Engineer: The target is a putative XRE-family plasmid maintenance system antidote protein from Thiocapsa.

Target sequence: MPIRDIAPVHPGEHLSEFLNELGIDPERAAADLRIPARRLDAVLAGAQGISADMALRLGRYFGTTPAFWMSLQSKYDLEQASDALSDEMNRIARVG

Starting minibinder: SDAIREQASMYVDLFLDAYGVGGSAGPEEREPDLDEAAFDEFMALLERLRAARTRAEAEAVLSELEPLFRRQGARPLAILARIALRFIRR

In silico complex, binder last:
């Protein structure tokens, strides 16, 4: 769990790299994914996370599992929360 | 510092999720792209990646993963290996 030494990587960075590797510009990807361009742009910019709906679309589009995209998001969320809550976590004793 | 180990461990989990091991999507939703020998090699490489302590060790493993996936036709996994290599090199 201690990933505080590595800057959190927003799922949008991985998504951007998938698009770059496949040579697909974001406008085409949004049309192919059947979502508004602004929604895809928000994820790429790190302004919005990957929802389950988006994960299903991305899995179908790129040929990964949807779980891969959800895992990117969940790891990012845990890193962000861990940074924000570190002192409070020290106050929670393990049950038993 | 365990920064490289933490980053490498993250990609181990991401490769497992992308392939469908560990039940997050179930095997029925994804066709396995690796034959039995390739799957054994994949798992051995992931064990090496999780054990990596230096950037060079992690790079060596990721550099072996991409051609494995390409030989097996697992294009999304090959792309992930290339992406992981870029982020490890940062």
């Amino acid at each position: 769990m201690p990933i505080r030494d590595i800057a959190p990587v927003h799922p949008g960075e991985h998504l951007s790299e998938f698009l770059n590797e496949l040579g697909i510009d974001p406008e085409r990807a949004a049309a192919d994914l059947r979502i508004p361009a602004r929604r895809l742009d928000a994820v790429l910019a790190g302004a919005q996370g990957i929802s389950a709906d988006m994960a299903l679309r991305l899995g179908r589009y790129f040929g990964t599992t949807p779980a891969f995209w959800m895992s990117l998001q969940s790891k990012y969320d845990l890193e962000q929360a861990s940074d924000a809550l570190s002192d409070e976590m020290n106050r929670i004793a393990r049950v038993g | 510092s365990d920064a490289i180990r933490e980053q490498a461990s993250m990609y181990v989990d991401l490769f497992l999720d992308a392939y469908g091991v560990g039940g997050s999507a179930g095997p029925e939703e994804r066709e396995p792209d690796l034959d039995e020998a390739a799957f054994d090699e994949f798992m051995a490489l992931l064990e090496r990646l999780r054990a990596a302590r230096t950037r060079a060790e992690a790079e060596a493993v990721l550099s072996e993963l991409e051609p494995l996936f390409r030989r097996q036709g697992a294009r999304p996994l090959a792309i992930l290996a290339r992406i992981a290599l870029r982020f490890i090199r940062r």

Analyst: Every structure here, and every gain, loss or unchanged result, is computed rather than measured.

Engineer: Is the A18V/R90A mutant a stronger binder?

Analyst: No, it is predicted to be weaker than the starting design. Binder position 18, in helix 1, still rests against target F68, but trimming the terminal R90 removes a salt bridge to target E13. Either that loss or valine's branched shape could be responsible.

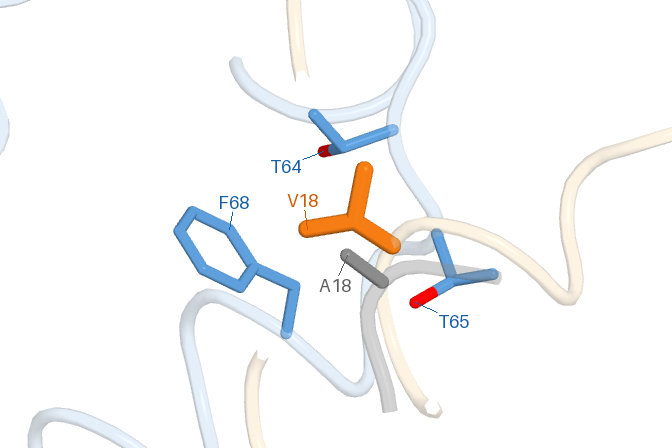
A18V beside target T64, T65 and F68, with the old side chain gray, the new one orange and target residues blue. Here and below, any dashes link polar atoms that lie close in one sampled model; the text follows the consensus of the predictions, so the two can differ.

Engineer: Does R75K/R82N cost us any binding?

Analyst: No, predicted binding holds. In helix 4, position 75 only grazes target L22 either way. N82 gives up arginine's packing and salt bridge with target E21, so that bridge seems dispensable.

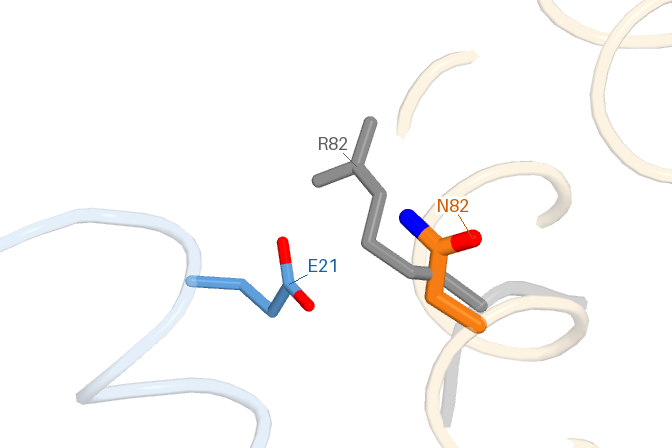
R82N beside target E21.

Engineer: Does S1N/I83K weaken the interaction?

Analyst: Yes, the modelled interaction weakens sharply. S1 hardly reaches the target, whereas I83 in helix 4 nestles against target H14, E17 and F18. Burying a charge there is probably costly, though the mutant cannot be placed reliably enough to read its contacts.

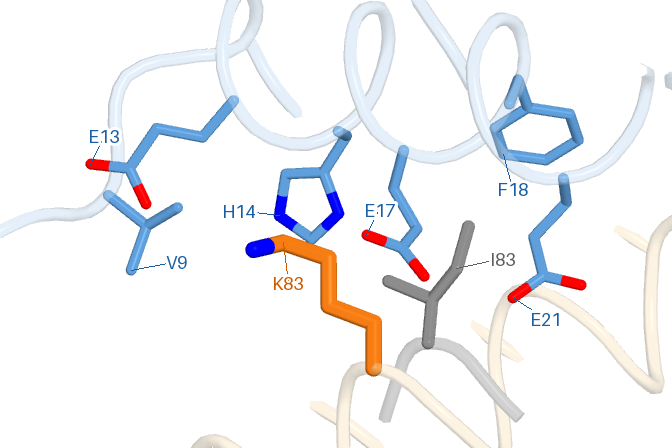
I83K among target H14, E17 and F18.

Engineer: Does A3V/L80M bind more strongly?

Analyst: No, it is expected to bind more weakly. V3 in helix 1 picks up target I6, and M80 in helix 4 adds target F18 while keeping leucine's contact with target F68. These added contacts don't explain the decline.

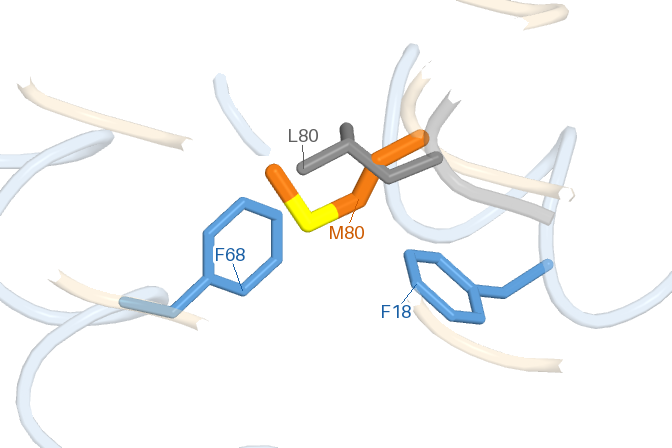
L80M beside target F18 and F68.

Engineer: Is there a binding cost to A3D/Q7A?

Analyst: No cost is predicted. D3 now lies against target R4 and D5 and hydrogen-bonds to the latter's backbone, but the neighboring negative charges may cancel the benefit. Position 7 still skims target I6, which binder I4 now contacts.

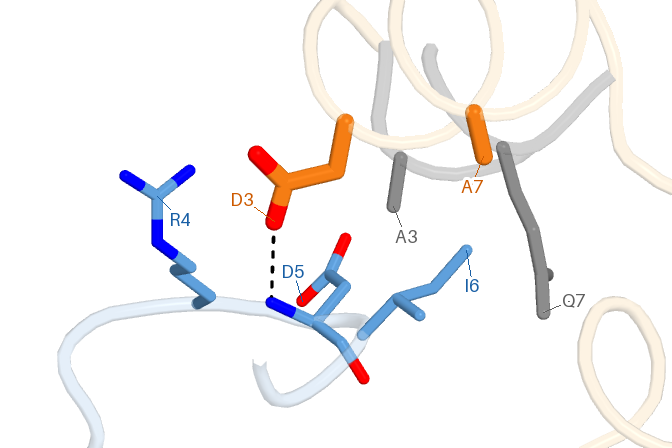
A3D/Q7A near target R4, D5 and I6.

Engineer: Does Y11P/F87L loosen the interaction?

Analyst: Yes, greatly, in the prediction. Y11's hydrogen bond and packing with target H14 vanish, and L87 loses phenylalanine's snug fit against target V9, E13, H14 and E17. The binder shifts, and its L14 leaves target F68 and L72. Proline may distort helix 1, though the two effects aren't separated.

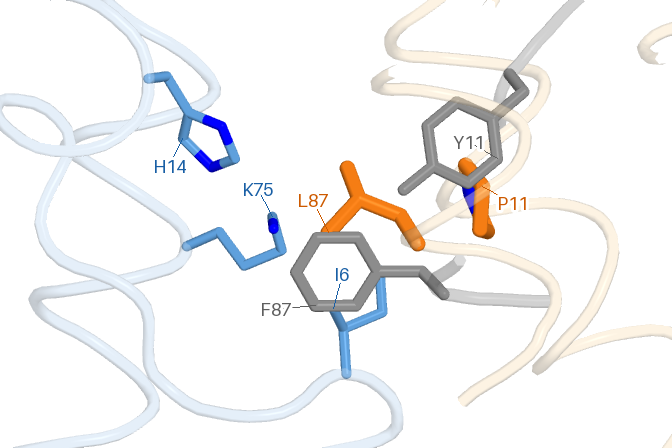
Y11P/F87L near target I6, H14 and K75, with the old binder laid onto the new pose.

Engineer: Is R30Q/F87R a tighter binder?

Analyst: No, it is predicted to bind about as well. Loop residue 30 lets go of target G63. R87 trades aromatic packing for salt bridges to target E13 and E17, while binder R90 loses its own bridge. Charge pairing may compensate for the ring on this acidic patch.

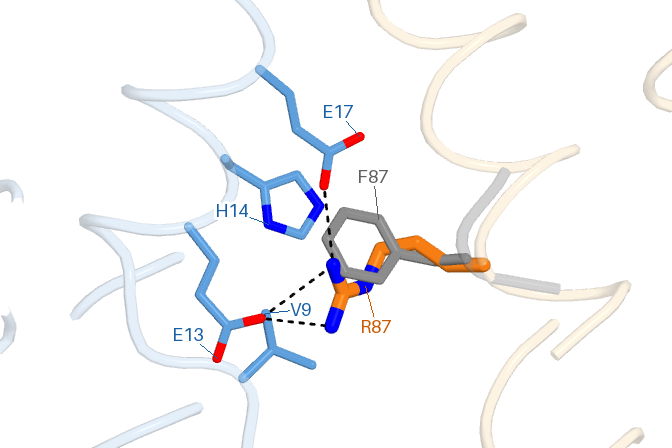
F87R beside target V9, E13, H14 and E17.

Engineer: Do we lose binding with E6R/M10R?

Analyst: No, computed binding is about level. In helix 1, R6 forms a salt bridge to target D5, and R10 keeps methionine's contact with target K75 while bridging to target E79. Such pairs may only repay the cost of shedding water.

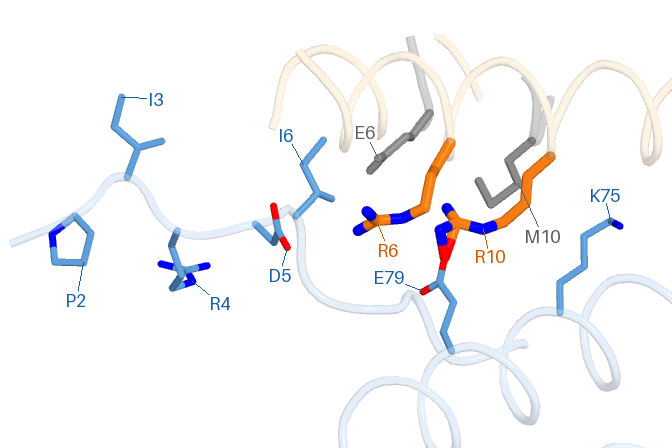
E6R/M10R near target D5, K75 and E79.

Engineer: Does D2L/A18V weaken the interaction?

Analyst: Yes, the predicted interaction is weaker. Position 2 gains a contact with target I3, and V18 stays against target F68. Both mutants carrying A18V decline, hinting that valine, which branches near the backbone, suits this helical site poorly.

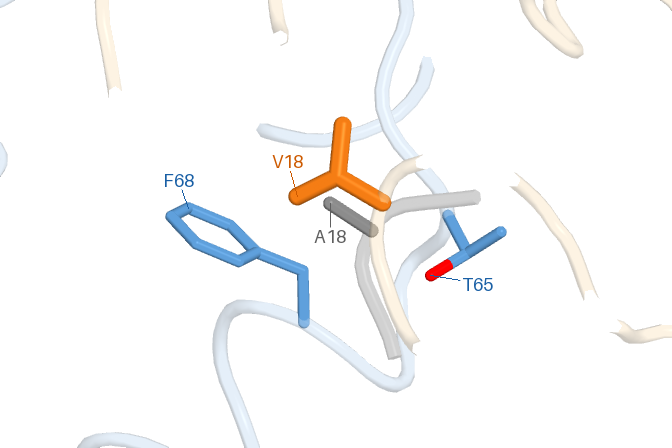
A18V beside target T65 and F68.

Engineer: Does I79T/R82D make a stronger binder?

Analyst: No, a far weaker one is predicted. In helix 4, the smaller, polar T79 keeps target F18 and E21 but loses target L22. D82 turns a salt bridge with target E21 into likely repulsion. Since asparagine is tolerated at 82, I suspect the negative charge, the lost packing, or both.

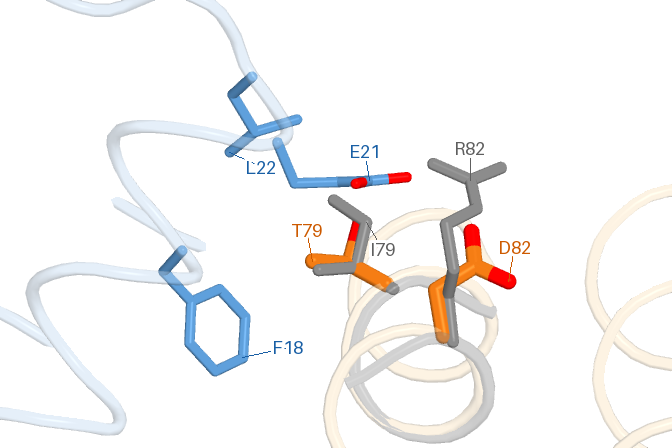
I79T/R82D beside target F18, E21 and L22.

Engineer: Does E6I/I83L cost us anything?

Analyst: Yes, much of the predicted binding is lost. Position 6 gives up only a faint contact with target R4. L83 still meets target H14, E17 and F18, but binder Y11 loses its hydrogen bond to that histidine. Isoleucine's exact shape may matter, though the contacts hardly explain so large a drop.

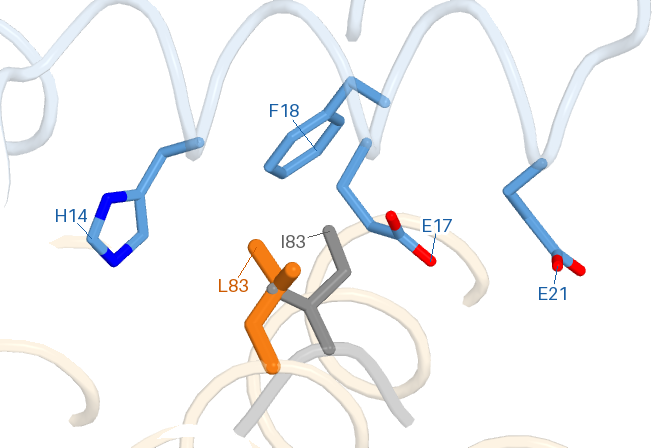
I83L among target H14, E17, F18 and E21.

Engineer: Is the interaction weaker with L14I/A18S?

Analyst: Yes, it is modelled as weaker. In helix 1, I14 keeps target F68 and L72 but loses target S71, and polar S18 only brushes the F68 ring that alanine rests on. Poorer coverage of this hydrophobic patch is a plausible cause.

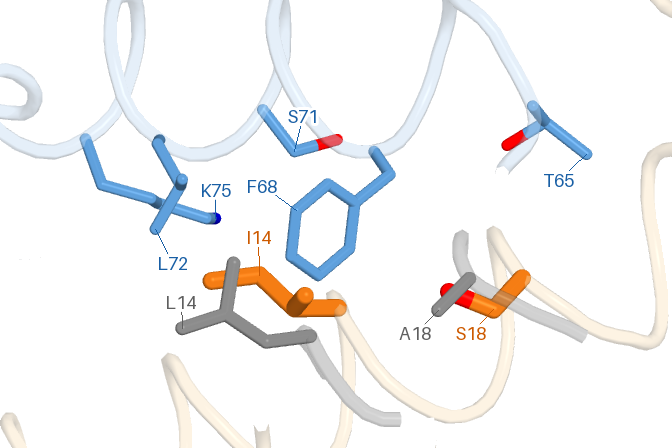
L14I/A18S near target T65, F68, S71 and L72.

Engineer: Is D40R/S63D a stronger binder?

Analyst: Yes, it is predicted to be stronger, and it replaces the starting design as the current lead. Positions 40 and 63, in helices 2 and 3, make no lasting target contact before or after, so the interface doesn't explain the gain. Both mutations carry forward.

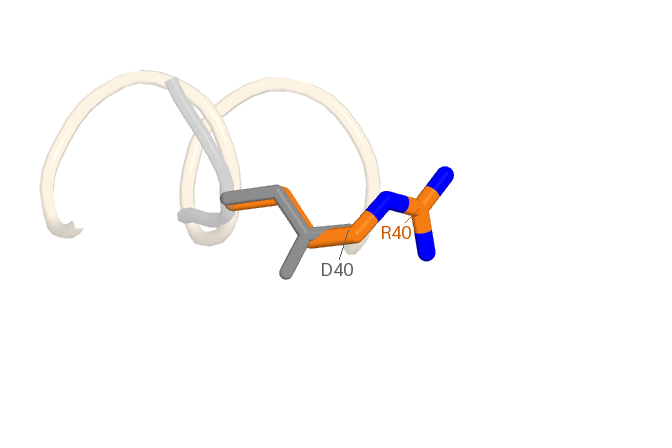
D40R, with no target residue close enough to draw.

Engineer: Does adding L14A/P76S to the current lead cost any binding?

Analyst: Yes, the predicted loss is large. A14 still touches target F68 but no longer reaches target S71 or L72, and nearby binder D17 loses its hydrogen bonds to target T65 and S71. In helix 4, S76 swaps proline's contact with target G63 for a hydrogen bond to the backbone of target F62. Removing leucine's bulk may unseat helix 1, although the serine could share the blame.

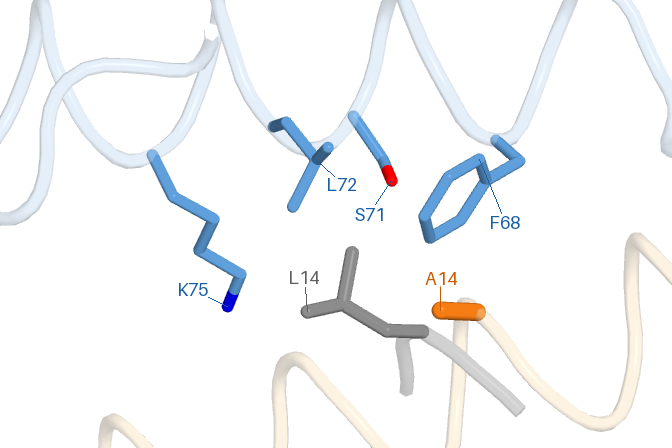
L14A beside target F68, S71, L72 and K75.

Engineer: Does E6R/A18M weaken the interaction?

Analyst: No, the modelled interaction tightens, and this mutant becomes the current lead. R6 loses the salt bridge to target R4 that glutamate makes in the previous lead, and just grazes target E79. Where alanine meets only target F68, M18 also reaches target F18 and T64. Its long, flexible side chain plausibly fills space that valine and serine cannot, though R6 may contribute. Both carry forward.

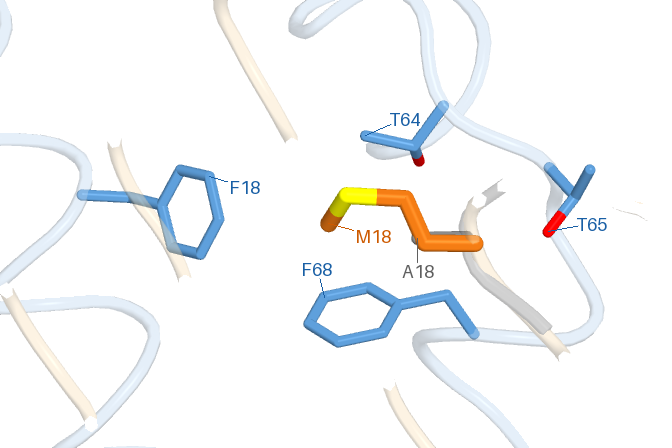
A18M among target F18, T64, T65 and F68.

Engineer: Is the E31V/F87M mutant a stronger binder?

Analyst: No, it is expected to bind about as well as the current lead. Loop position 31 stays at the fringe, near target G63. M87 keeps only target E13 of the residues phenylalanine covers, while binder R75 settles against target L22. As with arginine at 87, the ring seems replaceable.

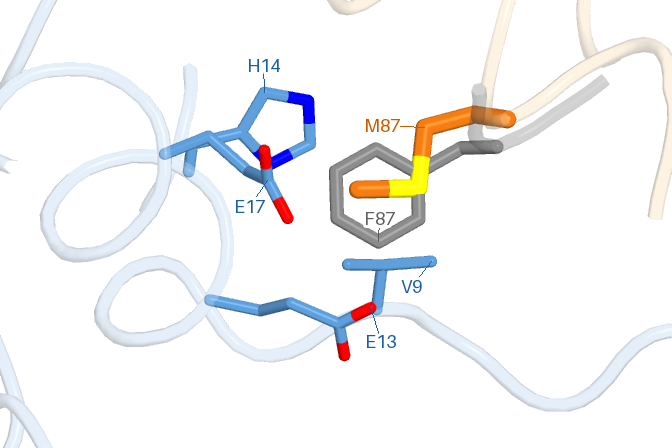
F87M beside target V9, E13, H14 and E17.

Engineer: Do we give up any binding with E29V/R75M?

Analyst: No, computed binding holds. Loop residue E29 only skims target R60, as R75 does target L22, and neither replacement keeps a lasting contact. Such glancing contacts probably contribute little.

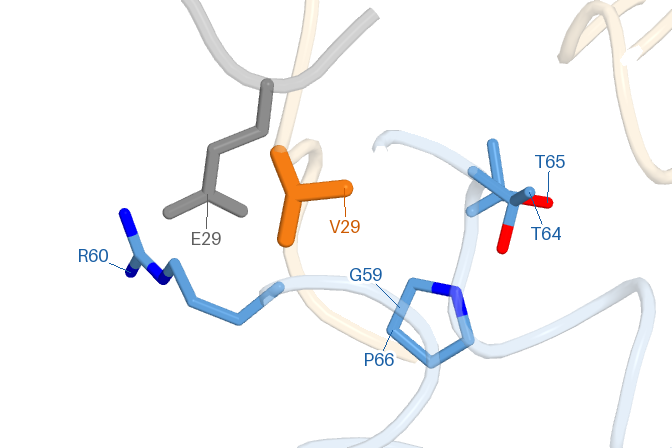
E29V near target R60, T64 and T65.

Engineer: Does A3V/F87M loosen the interaction?

Analyst: No, the predicted interaction is essentially unaffected. V3 loses the contact with target I6 that alanine makes in the current lead. M87 lies against target E13 and H14 but gives up target V9 and E17, again suggesting that a long, flexible side chain can stand in for the ring.

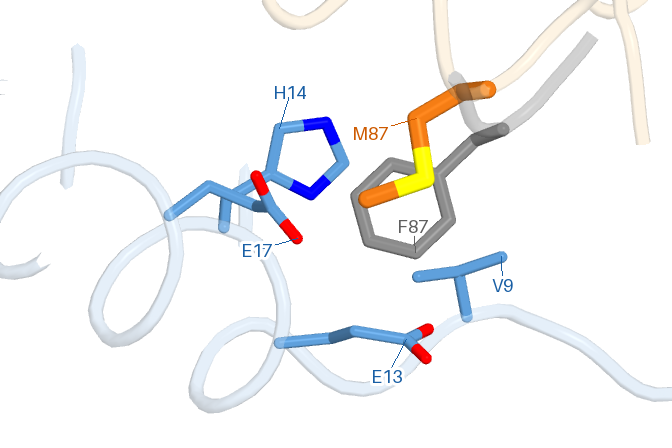
F87M near target V9, E13, H14 and E17.

Engineer: Does L14Q/I83N bind more strongly?

Analyst: No, it is predicted to bind far more weakly. Q14 keeps target L72 but loses target F68 and S71, and N83 keeps target E17 but loses target H14 and F18. Binder Y11 also comes away from target H14. Polar amides are probably poor substitutes for hydrocarbon against these aromatic rings, though neither mutation can be blamed alone.

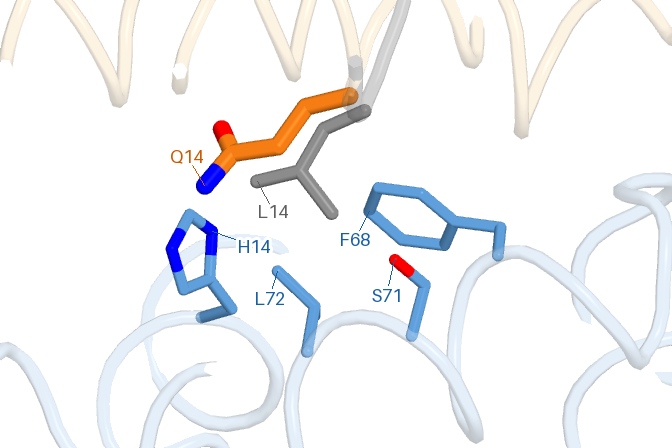
L14Q near target H14, F68, S71 and L72.

Engineer: Which design comes out best overall?

Analyst: The best predicted binder is the starting design with E6R/A18M/D40R/S63D.

Final sequence: SDAIRRQASMYVDLFLDMYGVGGSAGPEEREPDLDEAAFREFMALLERLRAARTRAEAEAVLDELEPLFRRQGARPLAILARIALRFIRR

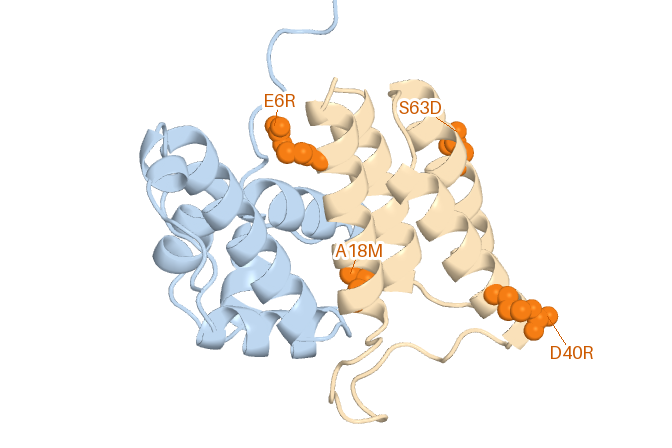
The whole final complex, with the target pale blue, the binder pale orange and the side chains that differ from the start as orange spheres.

Engineer: What does this target want from a binder?

Analyst: The predictions favor closely fitted hydrophobic side chains from helices 1 and 4 over target F18, L22, F68 and L72. On the binder, that means leucine at 14 and 80, isoleucine at 79 and 83, and methionine at 18. Around that core, binder Y11 hydrogen-bonds to target H14, and binder D17 to target T65 and S71. Binder arginines at 82, 86 and 90 face the target's acidic E13, E17 and E21. The rim looks more forgiving: 82 accepts asparagine, 87 accepts arginine or methionine, and extra salt bridges from 6 and 10 bring no clear gain.

The predictions disfavor shrinking L14, making core positions polar or charged, placing valine at 18 or proline at 11, and setting an acid opposite target E21. Even exchanging leucine and isoleucine at 14 or 83 accompanies a loss. Because the mutations come in pairs, each of these single-position preferences is an inference.